Student: The target is a DUF3891 domain-containing protein from Hymenobacter. Its sequence is: MIVRATPSSFICIAQHEHAQVSGQLAEHWQLPYFEGVARRPEVLLAIQEHDRAWIPLDAEPLWNEQAQAPHSFLDYPPAARLQHYQQGITEVEQQAPYAGLLCSLHYTSFPELAKHPLGLQFLAIEAERQQRLKQELQLTDAAQTATLEFHKRLLRFADNLSLYLCLNEPGTSKAQEHPWYQAGIPFSDYFSFTHQQLVQVEWPTRHQMHIHPSPFADAFAVSLRYQELPKARLAAVGLGQCFAEAPVEELEVWVHSGQA

The starting binder is a nanobody, numbered sequentially along its chain: QVQLVESGGGSVQAGGSLRLSCAASGSIAGIFAVAWFRQAPGKGREGVAVIQLLPTYADAVKGRFTISQDNAKNTLYLQMNSLKPEDTAMYYCAASKGRLLFIDPLDPEGYDYWGQGTQVTVSS

Computed backbone of the complex, before any changes:
Amino acid sequence: MIVRATPSSFICIAQHEHAQVSGQLAEHWQLPYFEGVARRPEVLLAIQEHDRAWIPLDAEPLWNEQAQAPHSFLDYPPAARLQHYQQGITEVEQQAPYAGLLCSLHYTSFPELAKHPLGLQFLAIEAERQQRLKQELQLTDAAQTATLEFHKRLLRFADNLSLYLCLNEPGTSKAQEHPWYQAGIPFSDYFSFTHQQLVQVEWPTRHQMHIHPSPFADAFAVSLRYQELPKARLAAVGLGQCFAEAPVEELEVWVHSGQA
Amino acid sequence: QVQLVESGGGSVQAGGSLRLSCAASGSIAGIFAVAWFRQAPGKGREGVAVIQLLPTYADAVKGRFTISQDNAKNTLYLQMNSLKPEDTAMYYCAASKGRLLFIDPLDPEGYDYWGQGTQVTVSS
Repeated sequence: MIVRATPSSFICIAQHEHAQVSGQLAEHWQLPYFEGVARRPEVLLAIQEHDRAWIPLDAEPLWNEQAQAPHSFLDYPPAARLQHYQQGITEVEQQAPYAGLLCSLHYTSFPELAKHPLGLQFLAIEAERQQRLKQELQLTDAAQTATLEFHKRLLRFADNLSLYLCLNEPGTSKAQEHPWYQAGIPFSDYFSFTHQQLVQVEWPTRHQMHIHPSPFADAFAVSLRYQELPKARLAAVGLGQCFAEAPVEELEVWVHSGQA
Repeated sequence: QVQLVESGGGSVQAGGSLRLSCAASGSIAGIFAVAWFRQAPGKGREGVAVIQLLPTYADAVKGRFTISQDNAKNTLYLQMNSLKPEDTAMYYCAASKGRLLFIDPLDPEGYDYWGQGTQVTVSS
């Protein structure tokens, strides 16, 4: 669950809804900037499904006593999370082995995994999956390795750009946006279209977002589904009932290439 | 390299208030969590408050301390109200280049950069 606070409520976004937004963004990546285009259907599948592991966890959110908020994707109990990651990666692999490989590479990319005993176990299990899938897919030479890295980085970019939409209040100023994006979209300077600059995002109105440099052509819309949990209602009926009764709302955002 | 410099420490009577500041400089891109830690004499460092998505507080300081961040100034704050003698410690600012996905955000092992510390002394 992605969780944002307002003075009166929590804005809750299921990880799978965030993954759908990631897929919507990646669908508009211009083909001249898309390396390994023969794999495009599998890459888009991996991106849109990369957080499906969260579907059962986000259906029953847990209360975080330390934060006085629903548990977020960052602080959700590690054991349950890692078990569901393995199952979610398996489900994507069953749809397309290459997509499963990308999701495994994505989930194992967090450096703090090596600092936790359960993280080390997960890394070992997924290393075996990754080696098996690379052999089955015959991904053995330097050109294929470079293409796989590009697709992994594309997933990371779409994930981070979708998180920008999820973590900020719509229409936020650069001065008020979430600190993670203060220098731009993290790691985005990898792509050739950026000329080694971080991608910058501005969100001047509720429905209008601008991105530069951009891998996209003209403007397009993305749709984000979320639930708003009023804090007063949470206090009255608890998290479970408040979440179950909260309506799903939808935000449409137009993505423009170039400065605002 | 990120540099962190704390200020605002000092001596205060029990029930008083202090505001700590932490100025960040250098290569701040990719900082995902910022926190305050403290260390009392003869004890290990303990987490006080952290921001990565929402503020998280140690039980001992909930309702009395407020962590906040000013992006325009690259500055982290700790507003400490209703201070107690037990709050006497060296206070440290810390930052992480990683998302704290599998580590308690109040655990010092999750943090890559540390300030020099500022002393807070609360008299009874």

Where does it sit?

Tutor: Against the target's loops around L74 and W180 and its helical stretches around R81 and E112. All structures and outcomes here are computed predictions, not measurements. Each variant is compared with the baseline, the best design so far.

Student: In the binder's CDR3, L101 touches target L74 and F110, and F102 lies against R81, L82, Y85, L113 and H116. Y57 in CDR2 grazes Q66. Weaker or stronger with Y57D/L101K/F102H?

Tutor: Far weaker, as predicted, and no reliable pose emerges. Putting charged or polar groups on a largely hydrophobic patch is a likely cause, though the three substitutions aren't separated.

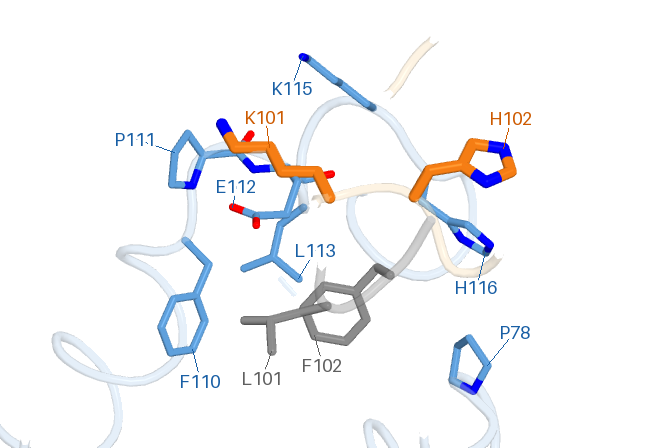
F102H and L101K laid onto the baseline pose near target F110 and L113, with old side chains gray, new ones orange and target residues blue. Here and below, any dashes link polar atoms that lie close in one sampled model; a bond that most other predictions lack is treated as absent in the text.

Student: L53 in CDR2 contacts target F73, L74, L167 and W180, while L100's backbone hydrogen-bonds to E112. Does L53F/L100R/L101I give the target a stronger partner?

Tutor: No, a much weaker one is predicted, with no trustworthy placement. Phenylalanine may crowd position 53, but either other substitution could be responsible.

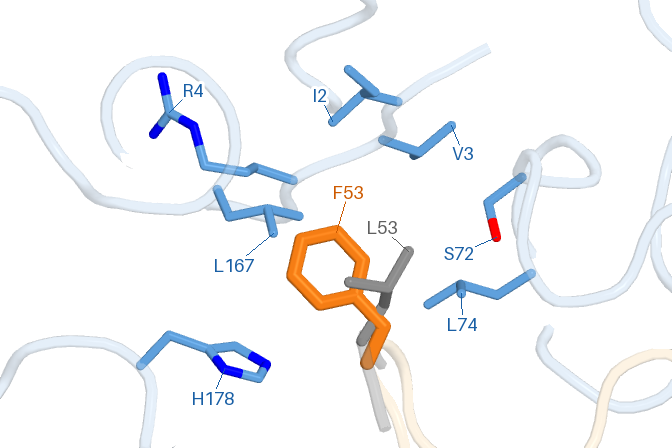
L53F near target V3, L74 and L167.

Student: Q52 touches target L74 and bonds through its backbone to H178. R99 rests on L74 and W180 and hydrogen-bonds to E112 and N160. Would Q52F/R99P be worth keeping?

Tutor: No, predicted binding declines sharply, and the pose is uncertain. Proline restricts the backbone and lacks an amide hydrogen, so it may distort CDR3, although Q52F could also contribute.

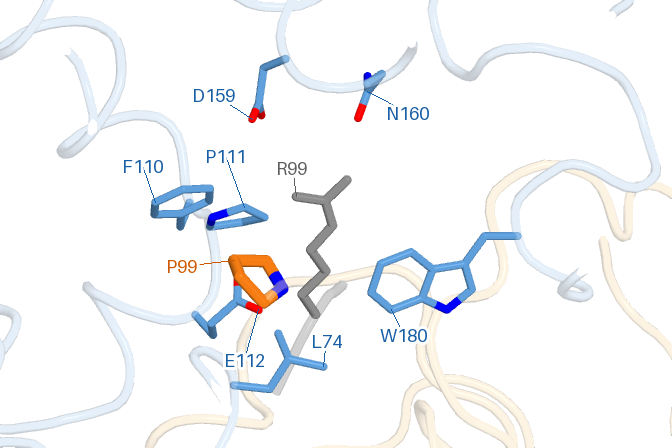
R99P laid onto the baseline pose near target L74, E112 and W180.

Student: Is L53M alone, replacing that leucine against target F73, L74, L167 and W180, an improvement?

Tutor: No, a predicted step backward. Methionine keeps L74 and L167 and reaches V3 and S72, but loses F73 and W180. A compact side chain probably fits better.

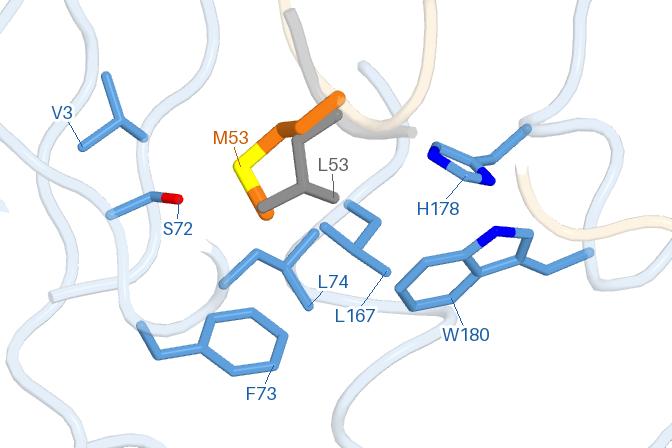
L53M among target V3, S72, L74 and L167.

Student: Is R99Q worth pursuing, changing the arginine that bonds to target N160?

Tutor: Not for binding, which is predicted to stay about level. Glutamine keeps L74, W180 and the backbone bond to E112. The N160 bond disappears, so it seems dispensable.

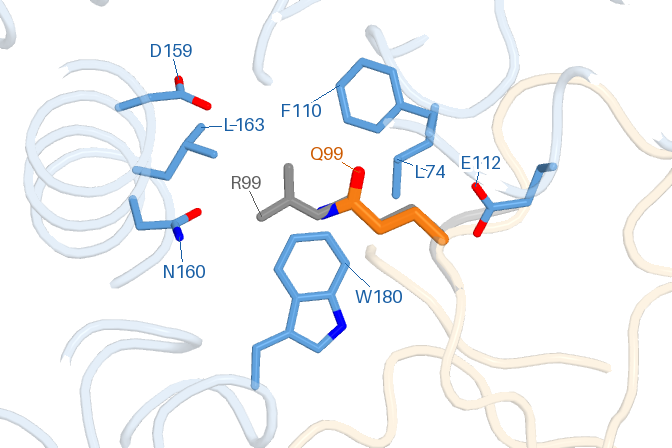
R99Q near target L74, N160 and W180.

Student: F32 in CDR1 lies against target W180, P186 and F187, with a backbone bond to W180. Weaker or stronger with F32M?

Tutor: Neither, in the prediction. Methionine keeps only the W180 contacts, while binder D112 gains a salt bridge to target K115. A ring appears optional here.

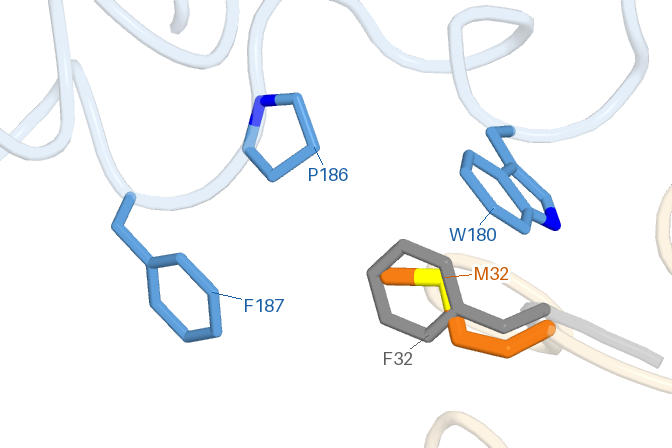
F32M beside target W180, P186 and F187.

Student: Back to R99, lying across target L74 and W180. Does R99M make a stronger partner?

Tutor: Yes, a stronger one is predicted, and it becomes the baseline. Methionine retains both contacts but neither hydrogen bond. Since polar glutamine made little difference, the gain probably comes from a nonpolar chain suiting these hydrophobic neighbors.

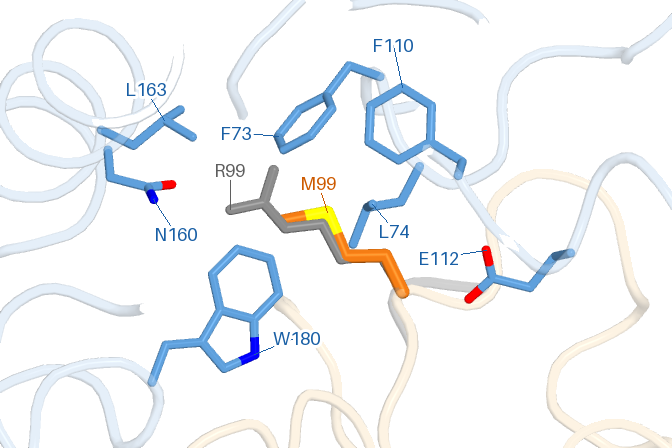
R99M near target L74, F110 and W180.

Student: G98 in CDR3 only brushes target E112. Would G98Y be worth keeping?

Tutor: Yes, predicted binding improves, so it joins R99M in the baseline. Tyrosine settles against target P111, and binder L101 and F102 gain backbone bonds to E112. Aromatic rings pair well with proline, and replacing glycine may also steady the loop.

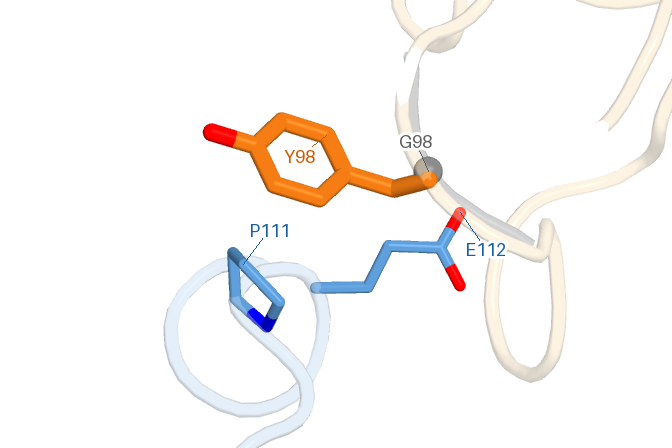
G98Y beside target P111 and E112.

Student: L53 now also touches target H178, L100 skims L74 and E112, and F102 nestles among P78, R81, L82, E112, L113 and H116. Is L53M/L100F/F102Y an improvement?

Tutor: No, a large predicted step backward. M53 loses H178 and W180, F100 gains nothing, and Y102 trades P78 and H116 for Y85. L53M was already unfavorable alone, and the tyrosine hydroxyl may add to the cost.

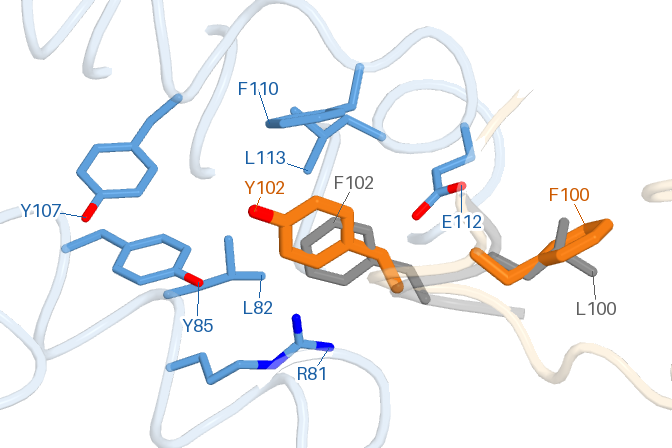
F102Y and L100F near target R81, L82, Y85 and E112.

Student: Is F32I worth pursuing, replacing the ring against target W180, P186 and F187?

Tutor: No, it is expected to bind far worse. Isoleucine keeps the same W180 contacts as the tolerated methionine, but binder L53 loses W180, and framework contacts with target Q66 and P179 disappear. Branching next to the backbone may shift the binder's seating.

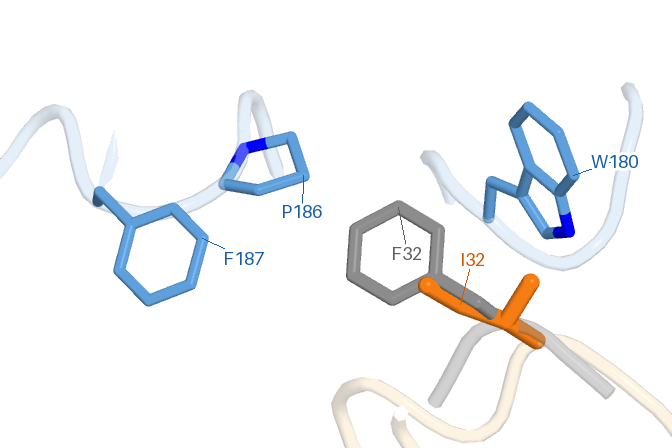
F32I beside target W180, P186 and F187.

Student: Near F32, A29 grazes target A183 and L198, and I31 grazes W180. Weaker or stronger with A29V/I31L/F32T?

Tutor: Weaker, by prediction. V29 gains contact with A183 and L31 remains marginal. T32 keeps W180 alone, and the losses elsewhere match those with F32I. Threonine also branches next to the backbone, making it a suspect.

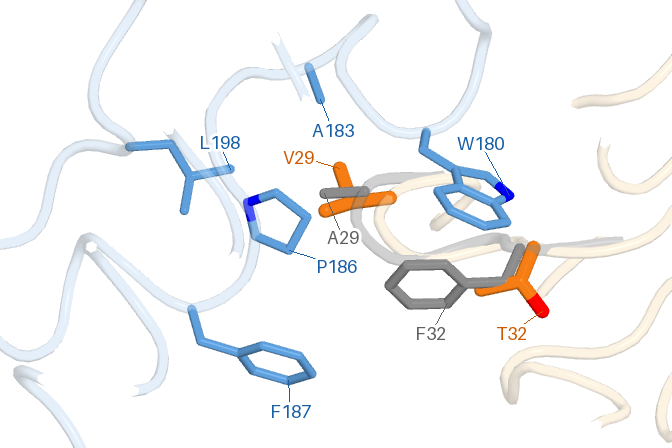
F32T and A29V near target W180, A183 and P186.

Student: L101 touches target F73, L74 and F110, with backbone bonds to R81 and E112. I103 rests on K115. Does L101F/I103E give a stronger partner?

Tutor: No, a weaker one is predicted. F101 preserves leucine's contacts, but E103 leaves K115 and forms no salt bridge. Lost packing, or repulsion from target E112, may contribute.

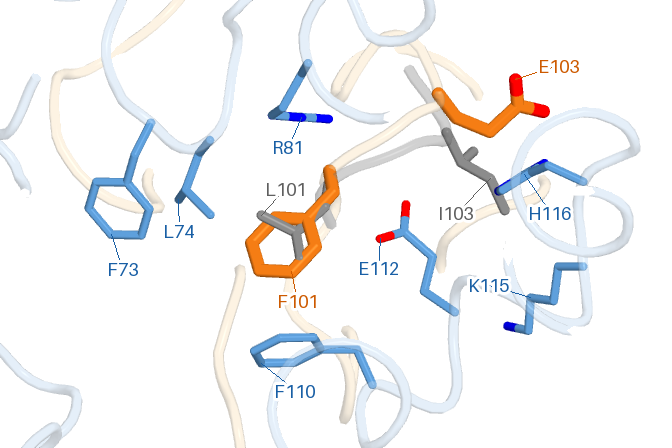
L101F and I103E near target F110, E112 and K115.

Student: F32 and L53 both touch target W180. Would F32Y/L53V be worth keeping?

Tutor: Yes, predicted binding improves, and both enter the baseline. Y32 keeps its W180 contacts, and V53 touches L74, L167 and W180. Both touch fewer target residues than before, so contacts don't explain the gain, and neither gets sole credit.

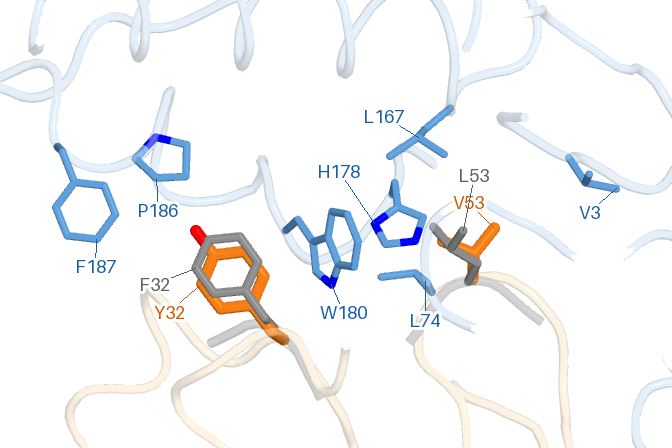
L53V and F32Y near target L74, L167 and W180.

Student: I103 lies against target E112 and K115. Is I103V an improvement?

Tutor: No, it is predicted to be roughly equal, so the baseline stays. Valine keeps both contacts, suggesting that isoleucine's extra carbon does little.

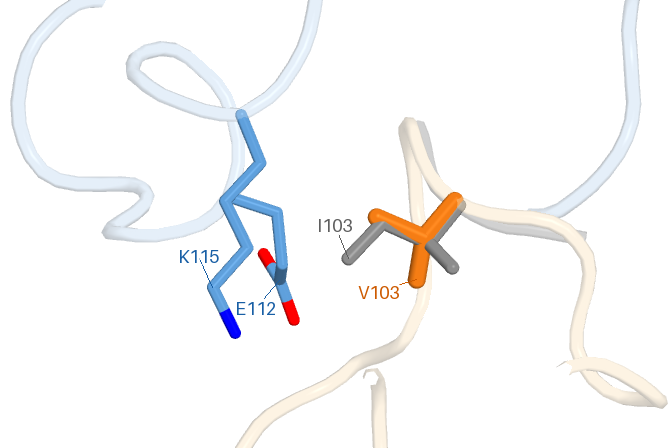
I103V beside target E112 and K115.

Student: P55 grazes target A67, L106 grazes Q66, and L101 sits against F73, L74 and F110. Is P55E/L101F/L106Q worth pursuing?

Tutor: No, modelled binding is far worse. E55 finds no lasting contact, Q106 stays peripheral, and F101 swaps F73 for R81 packing. Binder Y57 loses a backbone bond to target Q66, so removing proline may unsettle CDR2, though L101F appears in another weakened variant too.

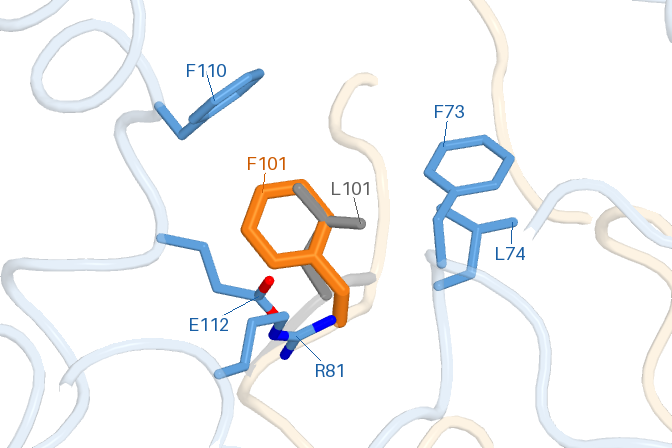
L101F near target L74, R81 and F110.

Student: Y32 holds target W180, while L100 skims L74 and E112. Weaker or stronger with Y32N/L100F?

Tutor: Far weaker is the prediction, without a dependable pose. Small, polar asparagine probably covers tryptophan poorly, but L100F may share the blame.

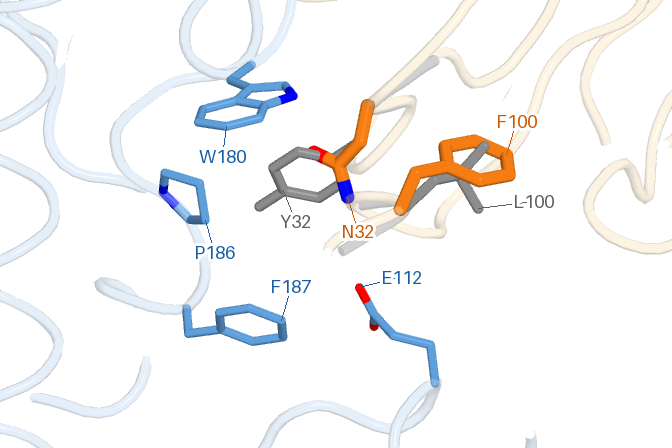
Y32N and L100F near target W180 and E112.

Student: A29 just reaches target A183, Q52 contacts L74 and H178, and I103 touches E112 and K115. Does A29L/Q52R/I103V give a stronger partner?

Tutor: Yes, a stronger one is predicted, and all three are kept. L29 spreads over A183, P186 and L198, R52 adds a hydrogen bond to L74's backbone, and V103 retains K115. I103V was neutral alone, so the gain likely involves A29L, Q52R or both.

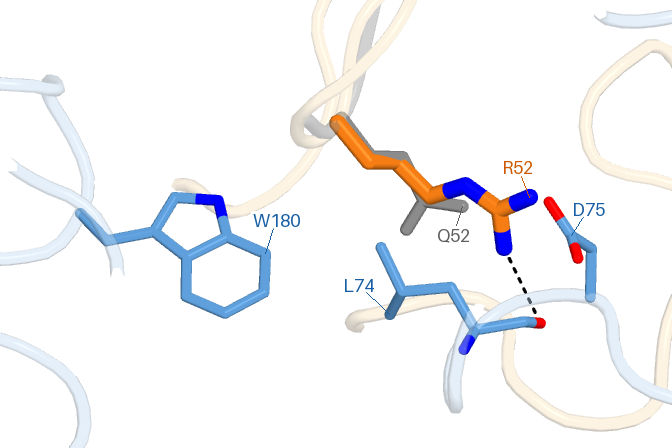
Q52R near target L74, D75 and W180.

Student: Which design is best overall?

Tutor: That one, carrying A29L/F32Y/Q52R/L53V/G98Y/R99M/I103V. It is predicted to bind far better than the start, with a confidently modelled interface. Its sequence is: QVQLVESGGGSVQAGGSLRLSCAASGSILGIYAVAWFRQAPGKGREGVAVIRVLPTYADAVKGRFTISQDNAKNTLYLQMNSLKPEDTAMYYCAASKYMLLFVDPLDPEGYDYWGQGTQVTVSS

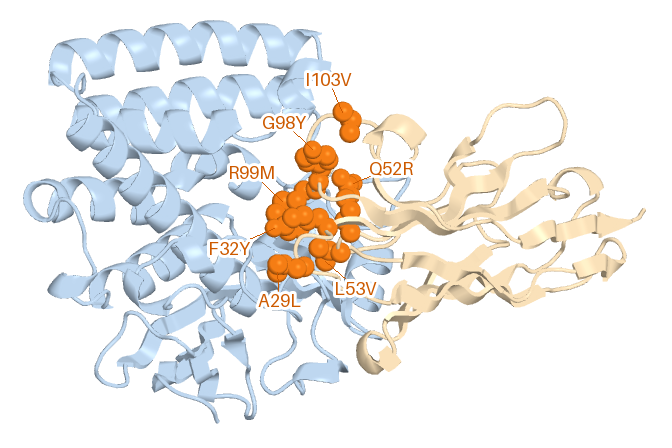
The final complex, target pale blue and binder pale orange, with side chains that differ from the start as orange spheres.

Student: What does this target want from a binder?

Tutor: The predictions favor hydrophobic cover for target L74 and W180: methionine at binder position 99, a compact branched residue at 53, and an aromatic ring or methionine at 32. They favor tyrosine at 98 against target P111, and retaining L101 and F102 against the patch around R81 and F110, with CDR3 backbone bonds to R81 and E112. Valine or isoleucine serves at 103. Leucine at 29 and arginine at 52 look useful, though they are only tested together.

The clearest things to avoid are isoleucine at 32 and methionine at 53. Small polar residues at 32, phenylalanine at 53, 100 or 101, proline at 99, glutamate at 55, and charged or polar replacements from 100 to 103 also look unfavorable, but that evidence comes only from combined substitutions.